Biochemist: How can a nanobody grip a site that mixes greasy side chains with charges and exposed backbone? The target is a glyoxalase/bleomycin resistance protein/dioxygenase from Nitrososphaera viennensis.

Target sequence: MSTKIFVNLPVKDLKKTMEFFGNLGFGFNPMFTDENAACMVISEDIYAMLLTEKFFKSFIPGREICDSSKSTESLVALSLESRAKVDEMIKKAVAAGGSEYREAQDYGWMYGRAFQDINGHIWKPFYADMDSAPEEMKKGSKATAGNLKKKKRVFQTFKYPDHPALAAASSFQLAMVLCDEEEDDAGAQACPLPLIPVTTSLMP

Starting nanobody: EVQLVESGGGLVQAGGSLRLSCAASGSTFSIIAMGWYRQAPGKQRVVVASIDKFGNTDYSNSVKGRFTISRDNAKNTVYLQMNSLKPEDTAVYYCWLLQFGGKRYWGQGTQVTVSS

The predicted pose of the binder on its target:
Amino acid sequence: MSTKIFVNLPVKDLKKTMEFFGNLGFGFNPMFTDENAACMVISEDIYAMLLTEKFFKSFIPGREICDSSKSTESLVALSLESRAKVDEMIKKAVAAGGSEYREAQDYGWMYGRAFQDINGHIWKPFYADMDSAPEEMKKGSKATAGNLKKKKRVFQTFKYPDHPALAAASSFQLAMVLCDEEEDDAGAQACPLPLIPVTTSLMP
Amino acid sequence: EVQLVESGGGLVQAGGSLRLSCAASGSTFSIIAMGWYRQAPGKQRVVVASIDKFGNTDYSNSVKGRFTISRDNAKNTVYLQMNSLKPEDTAVYYCWLLQFGGKRYWGQGTQVTVSS
Repeated sequence: MSTKIFVNLPVKDLKKTMEFFGNLGFGFNPMFTDENAACMVISEDIYAMLLTEKFFKSFIPGREICDSSKSTESLVALSLESRAKVDEMIKKAVAAGGSEYREAQDYGWMYGRAFQDINGHIWKPFYADMDSAPEEMKKGSKATAGNLKKKKRVFQTFKYPDHPALAAASSFQLAMVLCDEEEDDAGAQACPLPLIPVTTSLMP
Repeated sequence: EVQLVESGGGLVQAGGSLRLSCAASGSTFSIIAMGWYRQAPGKQRVVVASIDKFGNTDYSNSVKGRFTISRDNAKNTVYLQMNSLKPEDTAVYYCWLLQFGGKRYWGQGTQVTVSS
């Protein structure tokens, strides 16, 4: 059984949030969806759990939910197939009641944008054409170390992609993806997927 | 505001087949998925199968390879083709529908009895 990820996000209105992401083209797994939580399918083995605030709080006794209108704990970066798909997602997010967050980041070979959803969570759709990436970015750095390097040796190697996970909303995330290599790429930076804290919302 | 009507249950010998139908009426434009639960005598209701609005299906392990869920969008109807039936498949089968917001509706159920 491969490890799956379920990123848990508190939402203020479950129905409206499901409508928002449904308008962006995301589907839901009905086996893990009820009036307390919706299982949004991002891709194979990658999910976001949209939890009512009451249900979310039940998993964090003694802690408060982050006020996403004023502070940000995490970013969710989404690799897409093209620059046009990035622009399309932003357009749909704005039309659905979200807002664009910051200017587009365009490095030629990598193109990223961001939107804030109706709950204040920040999402970063991006596209990277690794065939056009600078050779320095492709090689990675041996100076990167740490415990994550060992775990990254089991990461899917980012070679050259018809489908690169293009989880670089920033140079840090791109460097982590690019340094996930066997010995061939010389990179050593651990690149955990995803970079967002995971809590299990499937516990009984 | 959503009604579900199951049909197609009955008595069948082990190894036989049945086809269940579930027609949805009412406010059906907010549907995420439809599917089936079953409840055997004295047991808890358990999931059997689901199909979402994109056609993606899911099955419990006990019915994989024997049951097939499908839908007819024009009729707002979901079907469960049950092949190679076993006595342990004996249960009341309930159709369910999930809407945005997580609201779930159930039908009245249809009895399936598989005799040895």

Structural biologist: All structures and binding effects here are computed, with no experimental measurements behind them. Numbering runs sequentially along each chain, without an antibody scheme.

Initially, binder A33, W96 and L98 gather around P30 in a target loop, while binder F100 reaches helix residues M18 and E19. Each trial is compared with the reference, the best design so far.

Biochemist: What does G102S/K103Y do in CDR3?

Structural biologist: It is computed to be strongly unfavorable. Both original residues graze target E35, and G102 also skims M18, T33 and D34. The variant has no reliable pose, so its contacts are unknown.

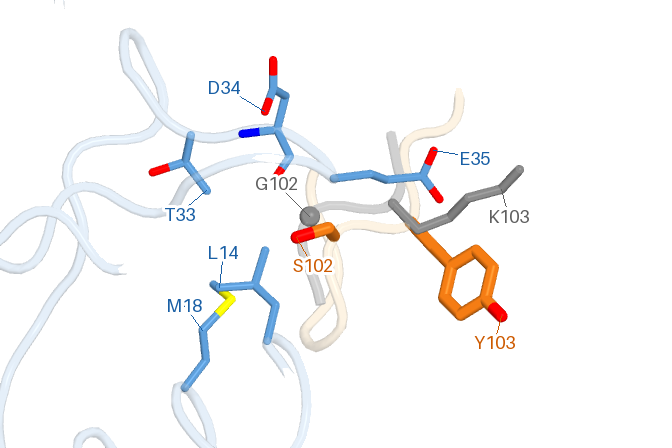
G102S/K103Y is overlaid on the reference pose near target T33, D34 and E35, with old side chains gray, new ones orange and target residues blue. Throughout, dashed lines are the polar contacts of just the one model drawn; only those that persist from model to model count as bonds in the text.

Biochemist: And K103Y with D52L in CDR2?

Structural biologist: The calculation heavily disfavors it. Binder D52 has no stable partner at this stage, and the variant cannot be placed confidently. Both trials share K103Y, but neither isolates it.

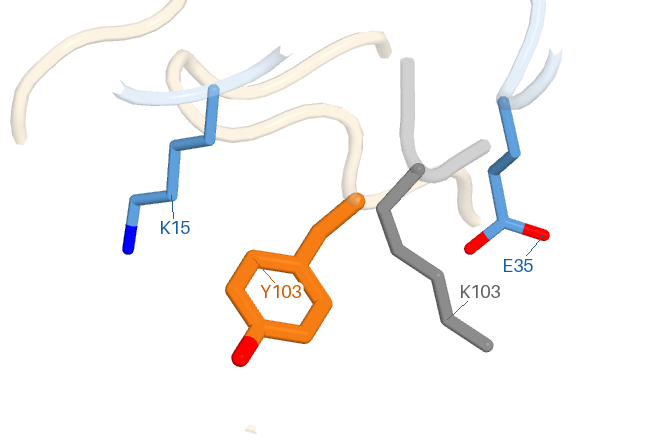
K103Y is overlaid on the reference pose near target K15 and E35.

Biochemist: What about F54I/F100Y, in CDR2 and CDR3?

Structural biologist: The predicted effect is positive, making this the reference. The pose shifts, and I54 lacks the phenylalanine's contact with target G27. Y100 adds a hydroxyl while still lying against target M18, E19 and F28. These contacts leave the gain unexplained.

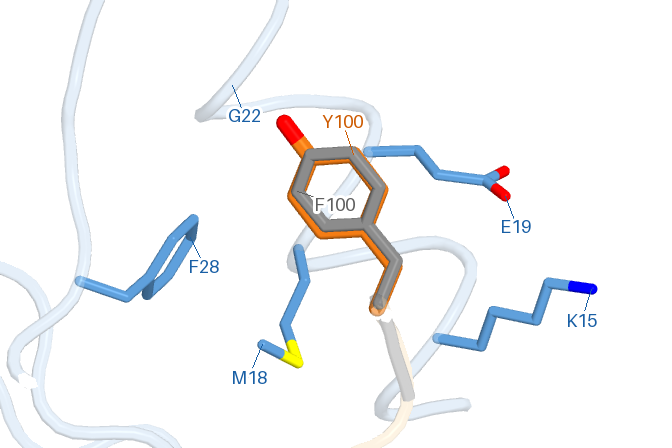
F100Y is shown beside target M18, E19 and F28.

Biochemist: How does I32V/W96F fare, in CDR1 and CDR3?

Structural biologist: It is predicted to boost binding, and both changes carry forward. V32 retains target M18 and F28, while F96 keeps P30 but releases M31. Binder D52 gains a hydrogen bond to the target's F28 backbone, and S50 and I54 meet target P30 and G27 respectively, although Y100 loses F28. Smaller side chains may let CDR2 settle closer.

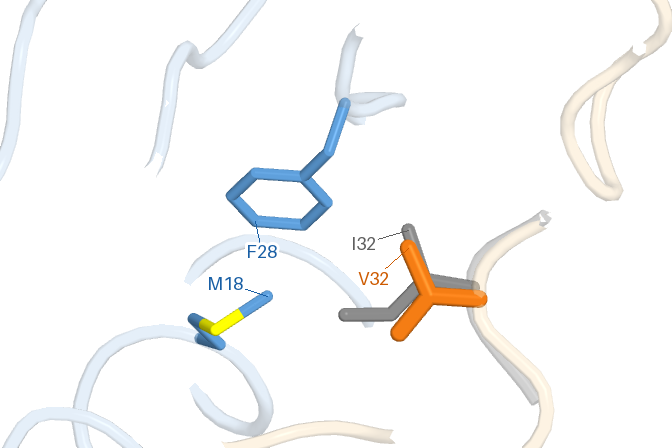
I32V appears beside target M18 and F28, with the old binder overlaid on the new pose.

Biochemist: And Y100F/R104K, both in CDR3?

Structural biologist: The predicted effect is neutral, so the reference stays. F100 still touches target M18 and E19, and lysine, like arginine, donates hydrogen bonds to the target backbone at P30 and T33. The tyrosine hydroxyl looks dispensable here.

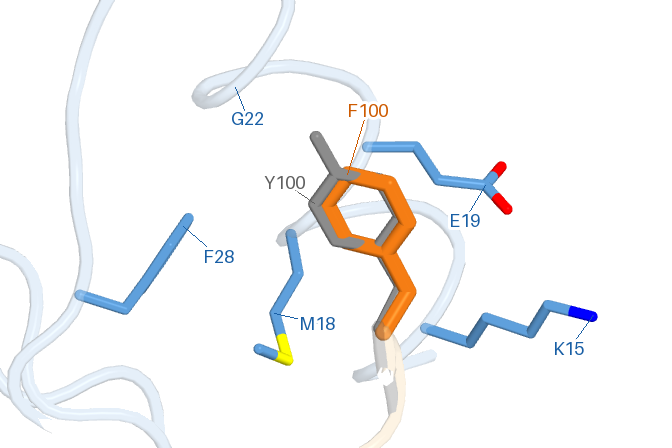
Y100F is shown near target M18, E19 and F28.

Biochemist: What of N56G/G101P, in CDR2 and CDR3?

Structural biologist: This is predicted to diminish binding sharply. Position 56 loses its faint contact with target G27 and V41. Proline presses against target L14, K15 and M18, which glycine only brushes, while binder Y100 trades M18 and E19 for K15. Proline may displace the neighboring ring.

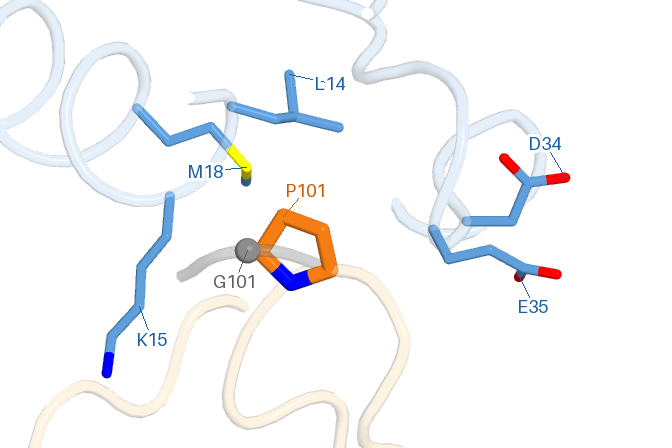
G101P is shown with target L14, K15 and M18.

Biochemist: Then S50N/L98W, in the same loops?

Structural biologist: It is strongly disfavored by the calculation. Both original residues rest on target P30, with L98 also reaching T33. No dependable pose emerges; tryptophan may be too bulky there, though asparagine could also contribute.

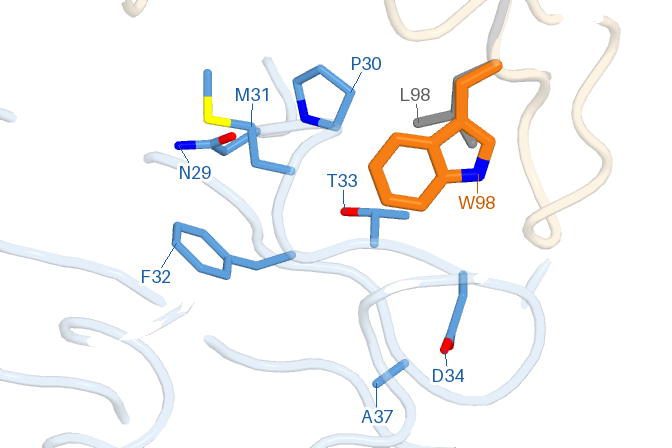
L98W is overlaid on the reference pose near target P30 and T33.

Biochemist: What happens with D52M/R104T?

Structural biologist: The predicted effect is very negative. D52 and R104 both hydrogen-bond to the target backbone. The new arrangement is uncertain, but methionine is a poor hydrogen-bond partner and threonine probably lacks the reach.

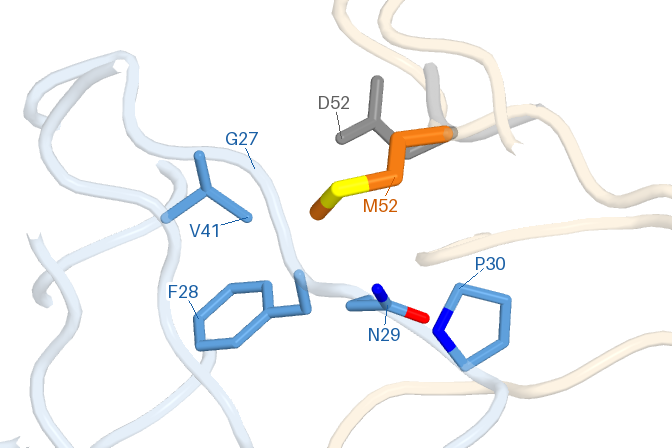
D52M is overlaid on the reference pose near target G27, F28 and N29.

Biochemist: And A33R/Y59F, in CDR1 and CDR2?

Structural biologist: That pair is computed to be highly unfavorable. Binder A33 sits against target P30, whereas Y59 merely grazes M31. Arginine might crowd the proline, but there is no trustworthy pose to check.

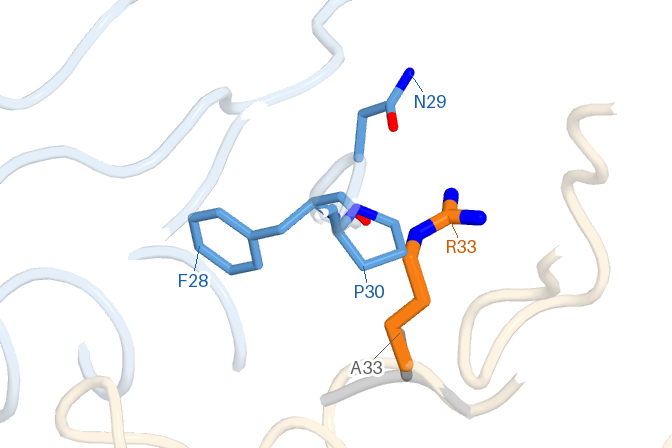
A33R is overlaid on the reference pose beside target F28, N29 and P30.

Biochemist: How about I54W/G102V?

Structural biologist: The calculation strongly disfavors it. In the reference, I54 lies against target F26 and G27, and G102 skims the target's acidic loop end. Both changes add bulk, perhaps too much, and the variant's placement is unresolved.

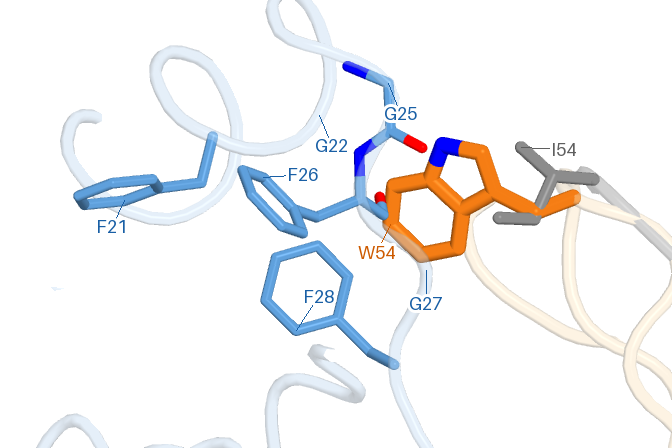
I54W is overlaid on the reference pose near target F26 and G27.

Biochemist: What does D52N/G101R give?

Structural biologist: A large negative predicted effect, with no convincing pose. Asparagine removes the charge from a side chain bonded to target F28's backbone, and arginine brings bulk and positive charge near target K15. Either could be responsible.

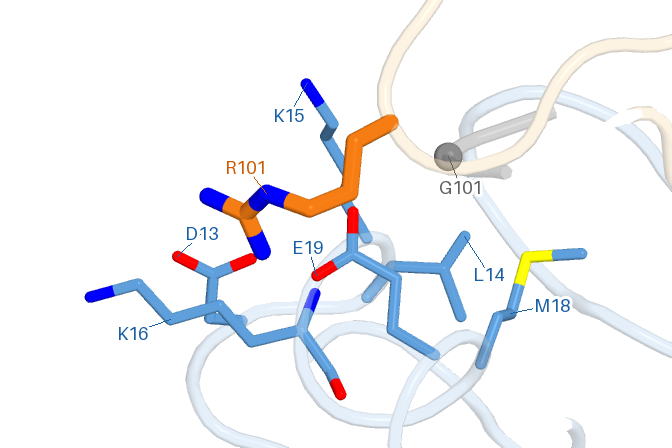
G101R is overlaid on the reference pose near target L14, K15 and M18.

Biochemist: And Y100F/G101S?

Structural biologist: It is predicted to diminish binding greatly. F100 keeps target M18 and E19, and binder N56 gains target V41, but serine retains only K15 of glycine's light target contacts. Since Y100F is tolerated alongside R104K, suspicion falls on G101S. The loop may need a backbone shape that glycine adopts most easily.

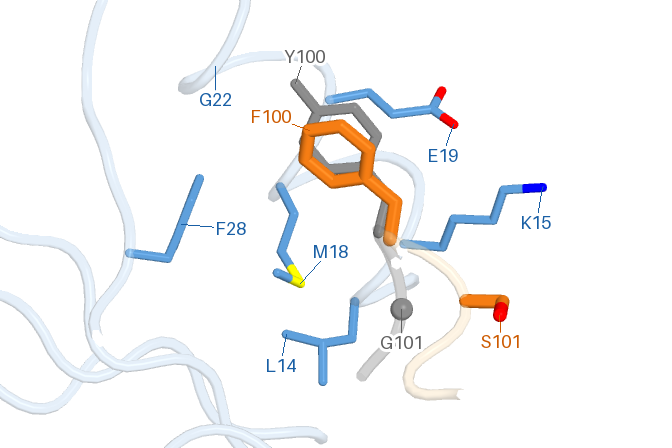
Y100F/G101S is shown near target K15, M18 and E19.

Biochemist: What about I54T/G102D?

Structural biologist: This is computed to be very unfavorable. Threonine offers target F26 and G27 less nonpolar surface, and aspartate could be repelled by target D34 and E35. Without a reliable pose, both explanations are tentative.

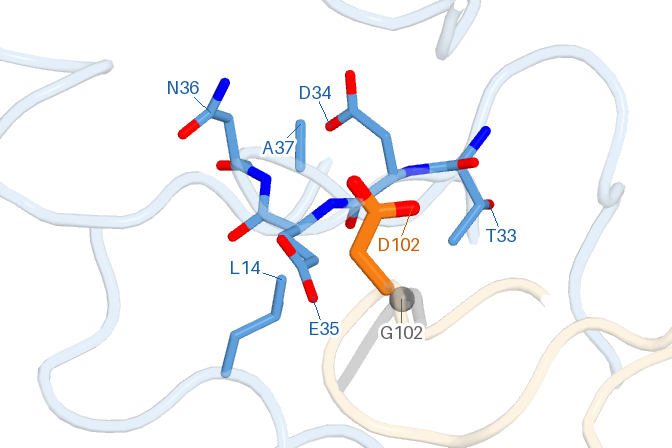
G102D is overlaid on the reference pose near target T33, D34 and E35.

Biochemist: How does I31S/A33G fare in CDR1?

Structural biologist: It is favored by the calculation and becomes the reference. Binder position 31 has no persistent contact before or after, and glycine touches target P30 more lightly than alanine. Meanwhile, binder S50 gains a hydrogen bond to target N29, and Y100 regains target F28. Removing a methyl may improve the fit, though neither change is tested alone.

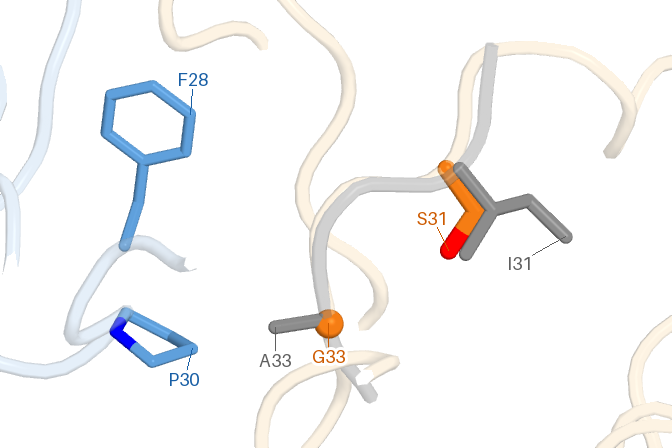
I31S/A33G is shown with target F28 and P30.

Biochemist: And D52Q/G102Y?

Structural biologist: Its predicted effect is strongly negative. The longer glutamine may disrupt the hydrogen bond to target F28, while tyrosine puts a large ring where glycine skims target M18, D34 and E35. The new contacts cannot be assigned with confidence.

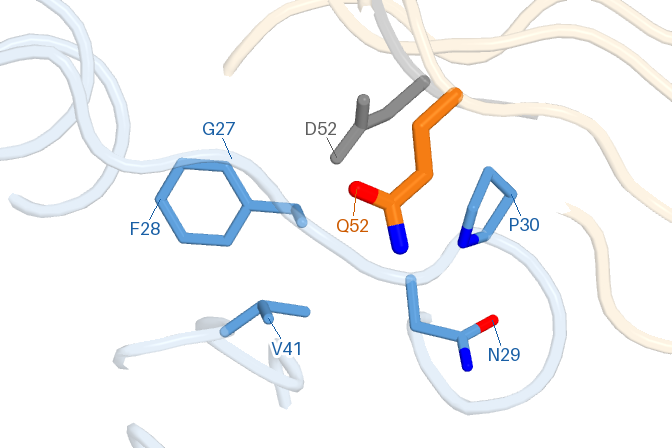
D52Q is shown near target G27, F28 and N29.

Biochemist: What does Y100R/G101L do?

Structural biologist: The calculation disfavors it by a wide margin. Leucine turns glycine's glancing contacts with target L14, K15, M18, D34 and E35 into close ones, and binder I54 picks up F26. However, R100 loses the ring's hold on target M18, E19 and F28, and binder V32 loses M18. The added packing apparently cannot compensate.

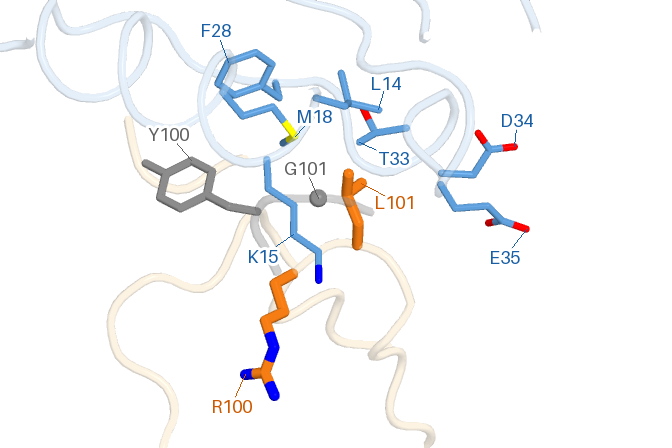
Y100R/G101L is shown with target K15, M18, F28 and E35.

Biochemist: Which design comes out best overall?

Structural biologist: The one carrying I31S/I32V/A33G/F54I/W96F/F100Y. It is computed to be far more favorable than the start, with a confidently modelled interface.

Final sequence: EVQLVESGGGLVQAGGSLRLSCAASGSTFSSVGMGWYRQAPGKQRVVVASIDKIGNTDYSNSVKGRFTISRDNAKNTVYLQMNSLKPEDTAVYYCFLLQYGGKRYWGQGTQVTVSS

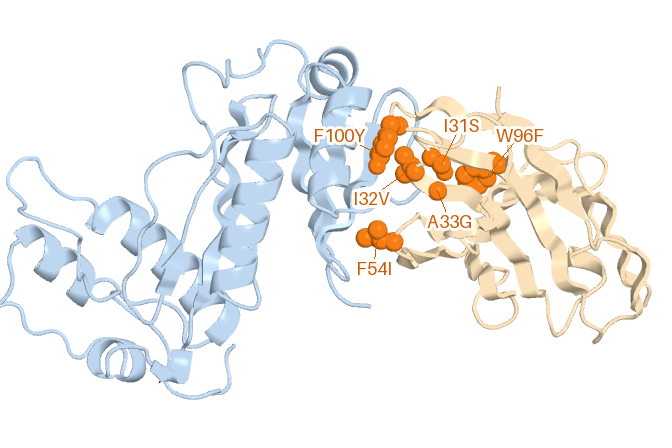
The whole final complex shows the target in pale blue and the binder in pale orange, with side chains that differ from the start as orange spheres.

Biochemist: So what does this target want from a binder?

Structural biologist: The predictions favor nonpolar packing around its loop: binder F96 and L98 on target P30, framework V47 on M31, and I54 on G27. Binder V32 and an aromatic ring at 100 cover target M18 and F28.

Polar groups complete the modelled grip. Binder S50 and D58 hydrogen-bond to target N29, and D52 to the F28 backbone. A long donor at binder 104, arginine or apparently lysine, reaches the target backbone at P30 and T33.

The predictions also favor keeping binder position 33 small and retaining glycine at 101 and 102. They argue against replacing D52 or putting tryptophan at 54 or 98. Because the changes all come in pairs, each single-position preference remains an inference.